# Side-chain requirements of a nanobody against an EsaB/YukD family protein

The target is an EsaB/YukD family protein from unclassified Bacillota, possibly a single domain of it.

Target sequence: MNSEKILIEINVAGVNRSFDCIVPRTLPARLLCRGFLELVEQSMGIPFGSYRQALLMSERTGRILSPEQTLDDADIDSGDTLYLV

Starting nanobody, numbered sequentially along the chain: QVQLQESGGGTVQPGGSLKLSCSAAPELMNEDYDFGWFRQAPGQEREFVAGILGITGIEYYADSVKGRFTISRDNAMNAVYLQMNSVKAEDTAVYYCAAARSRGLLILPEDYDYWGQGTQVTVSS

In silico complex, binder last:
Amino acid sequence: MNSEKILIEINVAGVNRSFDCIVPRTLPARLLCRGFLELVEQSMGIPFGSYRQALLMSERTGRILSPEQTLDDADIDSGDTLYLV
Amino acid sequence: QVQLQESGGGTVQPGGSLKLSCSAAPELMNEDYDFGWFRQAPGQEREFVAGILGITGIEYYADSVKGRFTISRDNAMNAVYLQMNSVKAEDTAVYYCAAARSRGLLILPEDYDYWGQGTQVTVSS
């Protein structure tokens, strides 16, 4: 039963904006990042397509998630904050 | 003809709960489409409330409703829901269901292609 969702906060580094998200535990980090591309570009006032590579870093551990890691793989707990870098 | 239709609005006391429904045309109930709820109070612009992505299932919420509202979708029932808990007077508004082809988290009304007619929610003592 790996389709459960967890509540996380995504903090967009550099613009001091955070989003509460409920995300499937089995979603690869790269797909979570993709969900934020247009939102990040709009929030920063930059042209669409400018934000090509984004990574997630756990606030709790300071470690960057590999693009294919899921939240389960990275031991992310509900309520954790991830930084979009 | 009608692509989206909201129901479930009404009067609720502060601190109460209400569940809104959005009946969607079957052709919109697939992973190519994302859904959102917006609301509009008198004299205000439509504001984003909550969204759910079709492909990934990511849910995202405006700061004003986080922890209180939950968006969900049920493909078998061709429906999208907004569960409103711990409602406040400032939640009084017309609530709109909207849909768009998926391309990321969309929070602006102009990003959405399909709209319902709206359902009134009134929070009053």
């Amino acid at each position: 039963m790996n389709s459960e969702k967890i509540l996380i906060e995504i903090n967009v580094a550099g613009v001091n904006r955070s989003f509460d998200c409920i995300v499937p535990r089995t979603l690869p980090a790269r797909l979570l990042c993709r969900g934020f591309l247009e939102l990040v570009e709009q929030s920063m006032g930059i042209p669409f397509g400018s934000y090509r590579q984004a990574l997630l870093m756990s606030e709790r551990t300071g470690r960057i998630l590999s693009p294919e890691q899921t939240l389960d793989d990275a031991d992310i707990d509900s309520g954790d904050t991830l930084y979009l870098v | 003809q009608v692509q989206l239709q909201e129901s479930g609005g009404g009067t609720v006391q502060p601190g109460g709960s209400l569940k809104l429904s959005c009946s969607a045309a079957p052709e919109l109930m697939n992973e190519d489409y994302d859904f959102g709820w917006f609301r509009q109070a008198p004299g205000q612009e439509r504001e984003f409330v909550a969204g759910i992505l079709g492909i990934t299932g990511i849910e995202y919420y405006a700061d004003s409703v986080k922890g209180r509202f939950t968006i969900s979708r049920d493909n078998a029932m061709n429906a999208v829901y907004l569960q409103m808990n711990s409602v406040k007077a400032e939640d009084t508004a017309v609530y709109y269901c909207a849909a768009a082809r998926s391309r990321g988290l969309l929070i602006l009304p102009e990003d959405y292609d399909y709209w319902g007619q709206g359902t009134q929610v009134t929070v009053s003592s």

All structures and binding outcomes described here come from computation, and none has been measured.

## CDR3 and the target helix

The first mutant, L106R in the binder's CDR3, is predicted to boost binding and becomes the baseline. Like the leucine, the arginine only grazes target E38, but binder D111 gains a hydrogen bond to target Q42. That bond may contribute, as may a positive charge near the glutamate, although no salt bridge appears.

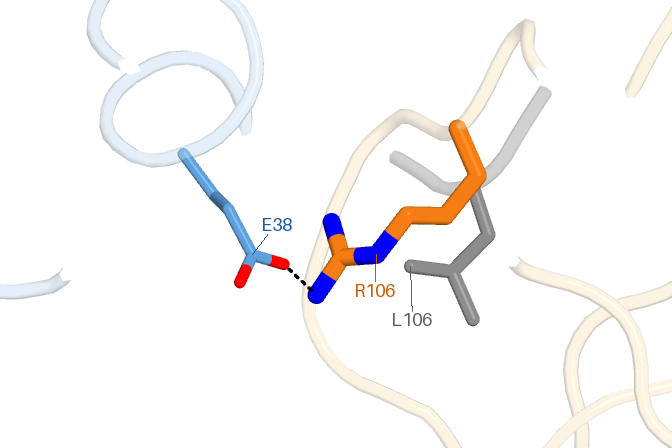
L106R beside target E38, with the old side chain in gray, the new one in orange and target residues in blue. In every panel, a dashed line is a polar contact in that particular model; the text goes by what most predictions agree on, which may be fewer bonds.

The neighbouring edit L105F is predicted to be harmful. Either residue makes a backbone hydrogen bond to target G35 and rests against G35 and F36. The contacts therefore do not explain the loss, though a rigid ring may fit less comfortably against the helix.

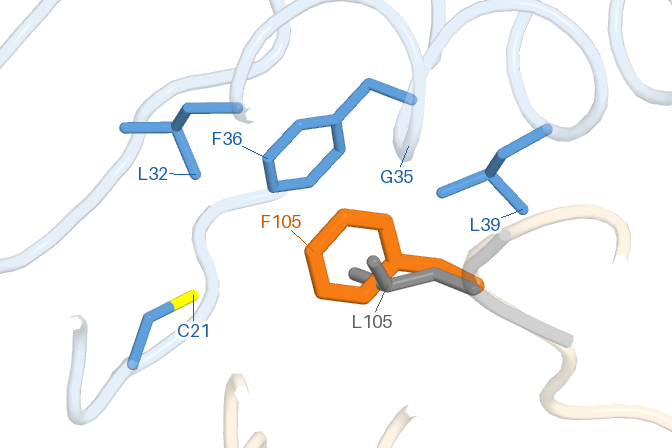
L105F with target L32, G35, F36 and L39.

## CDR2 and the hydrophobic patch

With I58R in CDR2, predicted binding is greatly reduced. The isoleucine lies against target V23, L27 and L32, whereas the mutant cannot be placed reliably on the target. A long, charged side chain probably suits this nonpolar patch poorly.

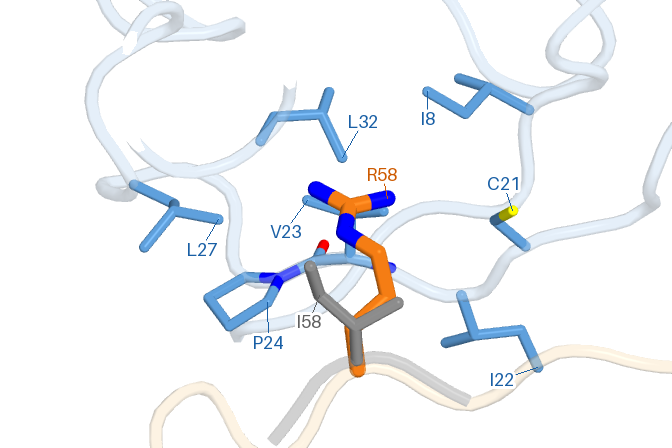
I58R laid onto the baseline pose, with target V23, L27 and L32.

## The rim around target Q42

The CDR3 edit L108M is predicted to be harmless but brings no gain, so it is not kept. The leucine only brushes target Q42, and the methionine has no lasting contact with the target. Binder R103 newly meets target F48, without evident benefit.

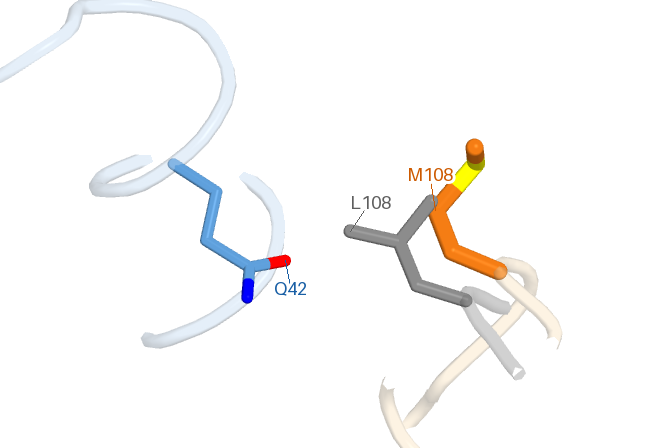
L108M near target Q42.

D111E, also in CDR3, leaves predicted binding essentially unchanged, and the baseline stands. The longer glutamate trades the aspartate's hydrogen bond to target Q42 for a faint contact. This suggests that the bond is worth little, and casts doubt on it as the source of the L106R gain.

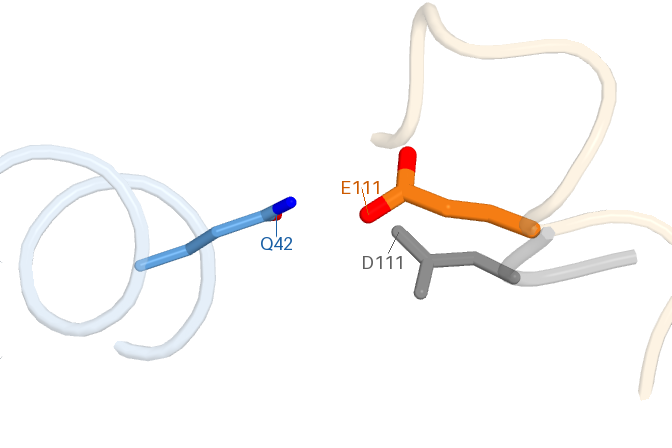
D111E near target Q42.

## The target strands and their border with the helix

The CDR2 mutant E59D is far inferior by the score. Both acids form a salt bridge with target K5, lie against target I22 and share a backbone hydrogen bond with it. The contacts offer no explanation, although aspartate, one carbon shorter, may hold them with poorer geometry.

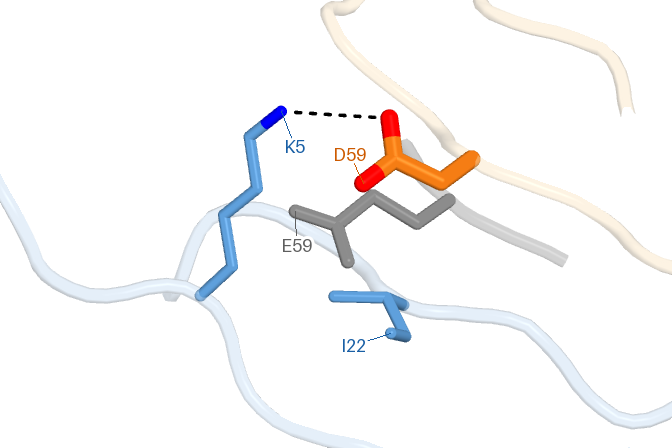
E59D with target K5 and I22.

I107G in CDR3 is predicted to diminish binding sharply. The isoleucine bridges target F19 on a strand and L39 on the helix, while glycine holds neither, and the binder shifts. Backbone hydrogen bonds from binder Y61 to target D20 and from binder L105 to target G35 disappear, and binder I58 leaves target L32 and meets C21. The side chain at 107 thus appears to anchor the wider interface.

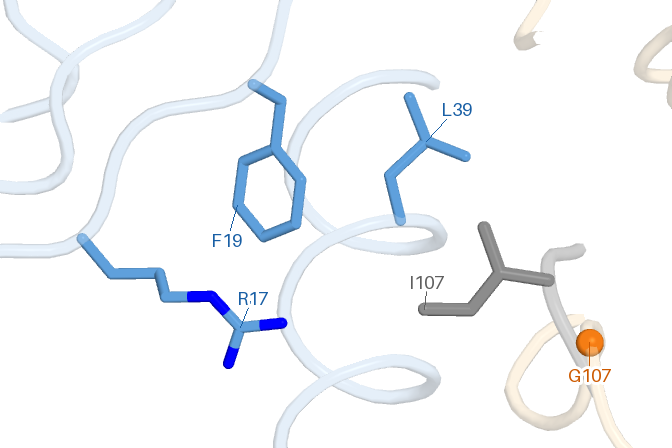
I107G with target R17, F19 and L39.

Y60D, in CDR2, is predicted to be very harmful. The tyrosine has only marginal contact with target D20 and C21, yet replacing it leaves no dependable model of the complex. Repulsion from target D20 is a plausible cause, as is loss of the ring's support for the binder's own structure.

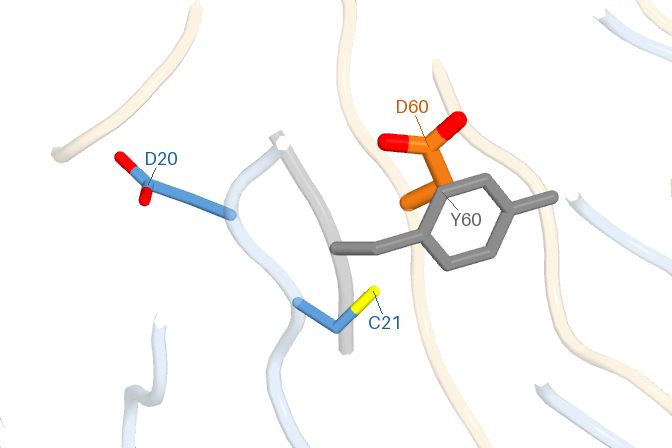
Y60D with target D20 and C21.

Predicted binding is improved by I107L, which joins L106R in the baseline. Leucine retains the contacts with target F19 and L39. As the two residues are isomers with the same partners, the gain presumably reflects shape, with leucine branching one carbon farther from the backbone.

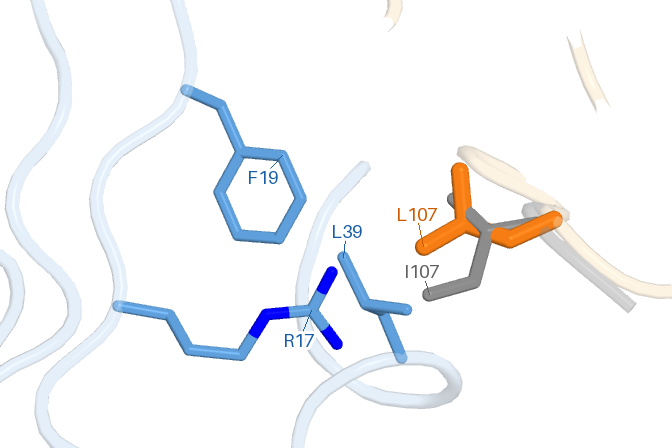
I107L with target R17, F19 and L39.

The CDR3 edit G104P greatly reduces predicted binding. The glycine makes only glancing contact with target G35, and the proline mutant has no trustworthy placement. Proline restricts the backbone and adds bulk, either of which could keep the loop from settling against the helix.

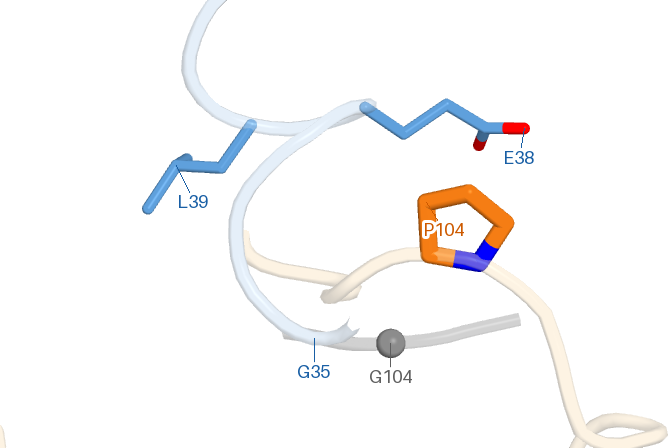
G104P laid onto the baseline pose, with target G35, E38 and L39.

I58Y is likewise far inferior by the score. The isoleucine's fit against target V23, L27 and L32 gives way to an uncertain binding mode. Since a neutral aromatic fares as poorly as arginine, charge alone is an unlikely explanation, and the patch seems to need a compact nonpolar group.

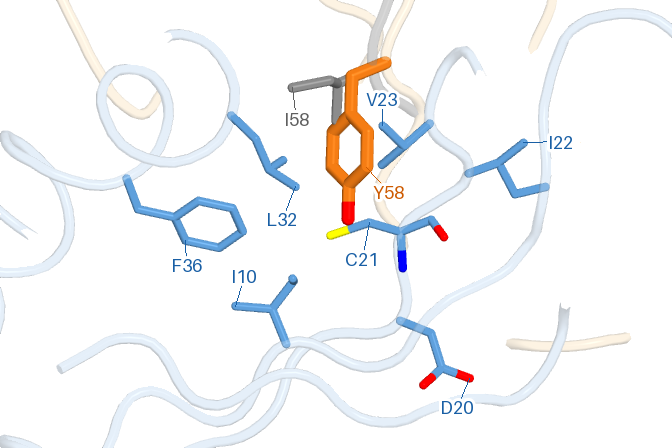
I58Y laid onto the baseline pose, with target C21, V23 and L32.

## The helix face and the adjoining strand

L105V is predicted to be helpful and is carried into the baseline. Valine keeps the backbone hydrogen bond to target G35 and the packing on F36 and L39, giving up only the leucine's packing on G35. A smaller side chain may let the loop sit more easily on the helix, consistent with the earlier cost of phenylalanine.

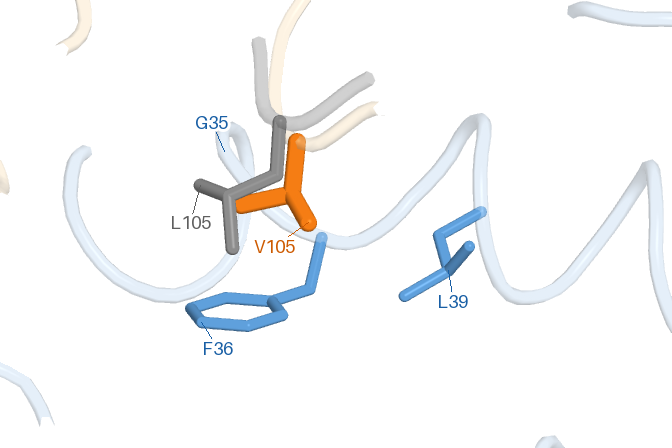
L105V with target G35, F36 and L39.

Y60T is inferior by the score. Threonine touches target F19 in place of the tyrosine's light contacts with D20 and C21, while binder V105 loses contact with target L39. The cost is milder than that of aspartate, but it suggests that the tyrosine matters even when no charge is introduced.

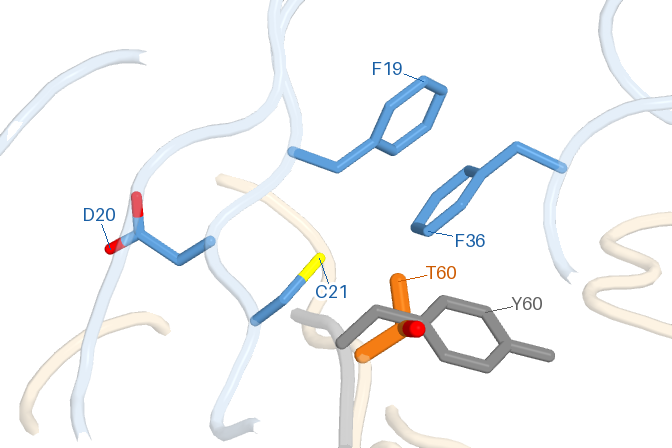
Y60T with target F19, D20, C21 and F36.

V105F is predicted to diminish binding severely. The backbone hydrogen bond to target G35 survives, and the ring lies on G35 and F36, but the valine's contact with L39 is lost. Phenylalanine has now trailed both leucine and valine here, which points to limited room.

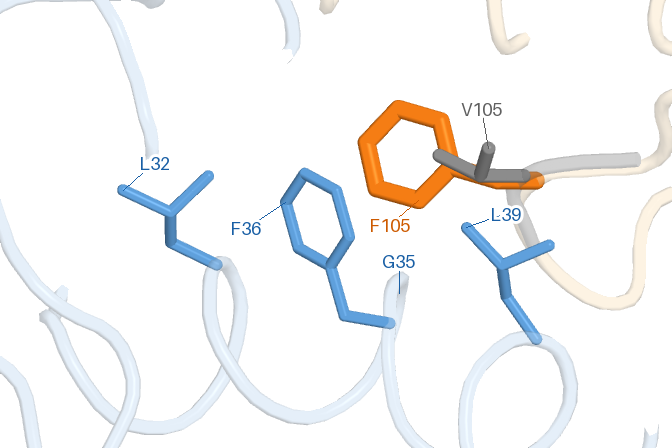
V105F with target L32, G35, F36 and L39.

With V105W, predicted binding is also greatly reduced. Tryptophan reaches target C21 as well as F36 and L39, but forfeits the backbone hydrogen bond to G35. Binder Y61 loses its backbone bond to target D20, and binder I58 and L107 part from target L32 and F19, respectively. A new backbone bond from binder G104 to target E38 does not compensate, and the large ring seems to wedge the surfaces apart.

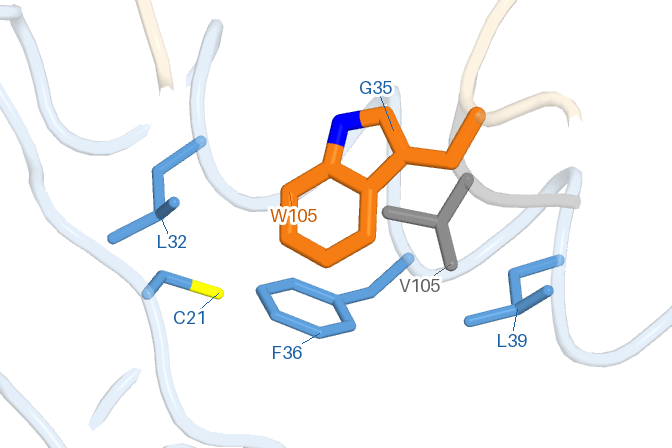
V105W with target C21, L32, G35, F36 and L39.

Y60E is predicted to be very harmful. The tyrosine's slight contacts with target D20 and C21 again give way to a complex that cannot be modelled with confidence. Both acids are more disruptive than threonine, which fits a penalty for negative charge near target D20 on top of the loss of the ring.

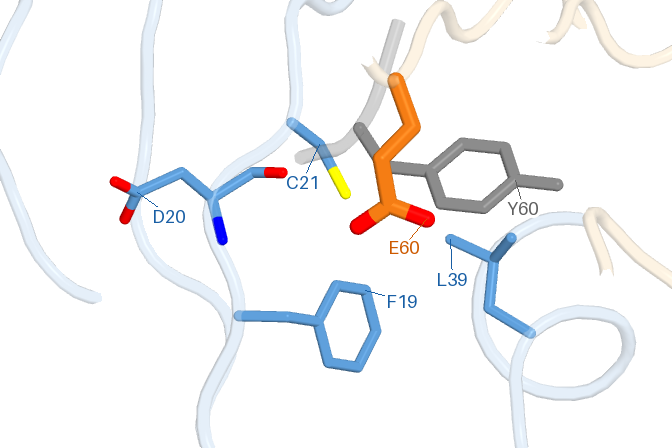
Y60E with target F19, D20, C21 and L39.

## What the target asks of a binder

The best design combines L105V, L106R and I107L. It is far superior to the starting nanobody by the score, and its interface is predicted with confidence.

Final sequence: QVQLQESGGGTVQPGGSLKLSCSAAPELMNEDYDFGWFRQAPGQEREFVAGILGITGIEYYADSVKGRFTISRDNAMNAVYLQMNSVKAEDTAVYYCAAARSRGVRLLPEDYDYWGQGTQVTVSS

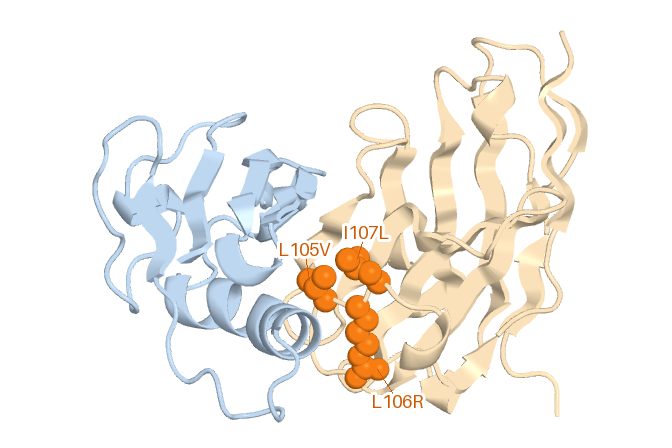
The final complex, with the target in pale blue, the binder in pale orange and the side chains that differ from the start as orange spheres.

The predictions favor a binder that pairs its backbone with a target strand and sets modest aliphatic side chains into the neighbouring hydrophobic surface. Binder E59 and Y61 make backbone hydrogen bonds to target I22 and D20, and E59 also forms a salt bridge with target K5, where glutamate is strongly preferred to aspartate. Binder position 58 favors isoleucine against target V23, L27 and L32.

In CDR3, position 105 favors a small branched residue, valine, which packs on target F36 and L39 while its backbone bonds to G35. Position 107 needs a hydrophobic bridge between target F19 and L39, with leucine ahead of isoleucine. Arginine is preferred to leucine at 106, near target E38, while 108 and 111 tolerate the conservative edits tried.

The predictions argue against arginine or tyrosine at binder position 58, aromatic rings at 105 and glycine at 107. They also favor keeping binder G104 and Y60 despite their sparse contacts, avoiding proline at the former and especially acids at the latter.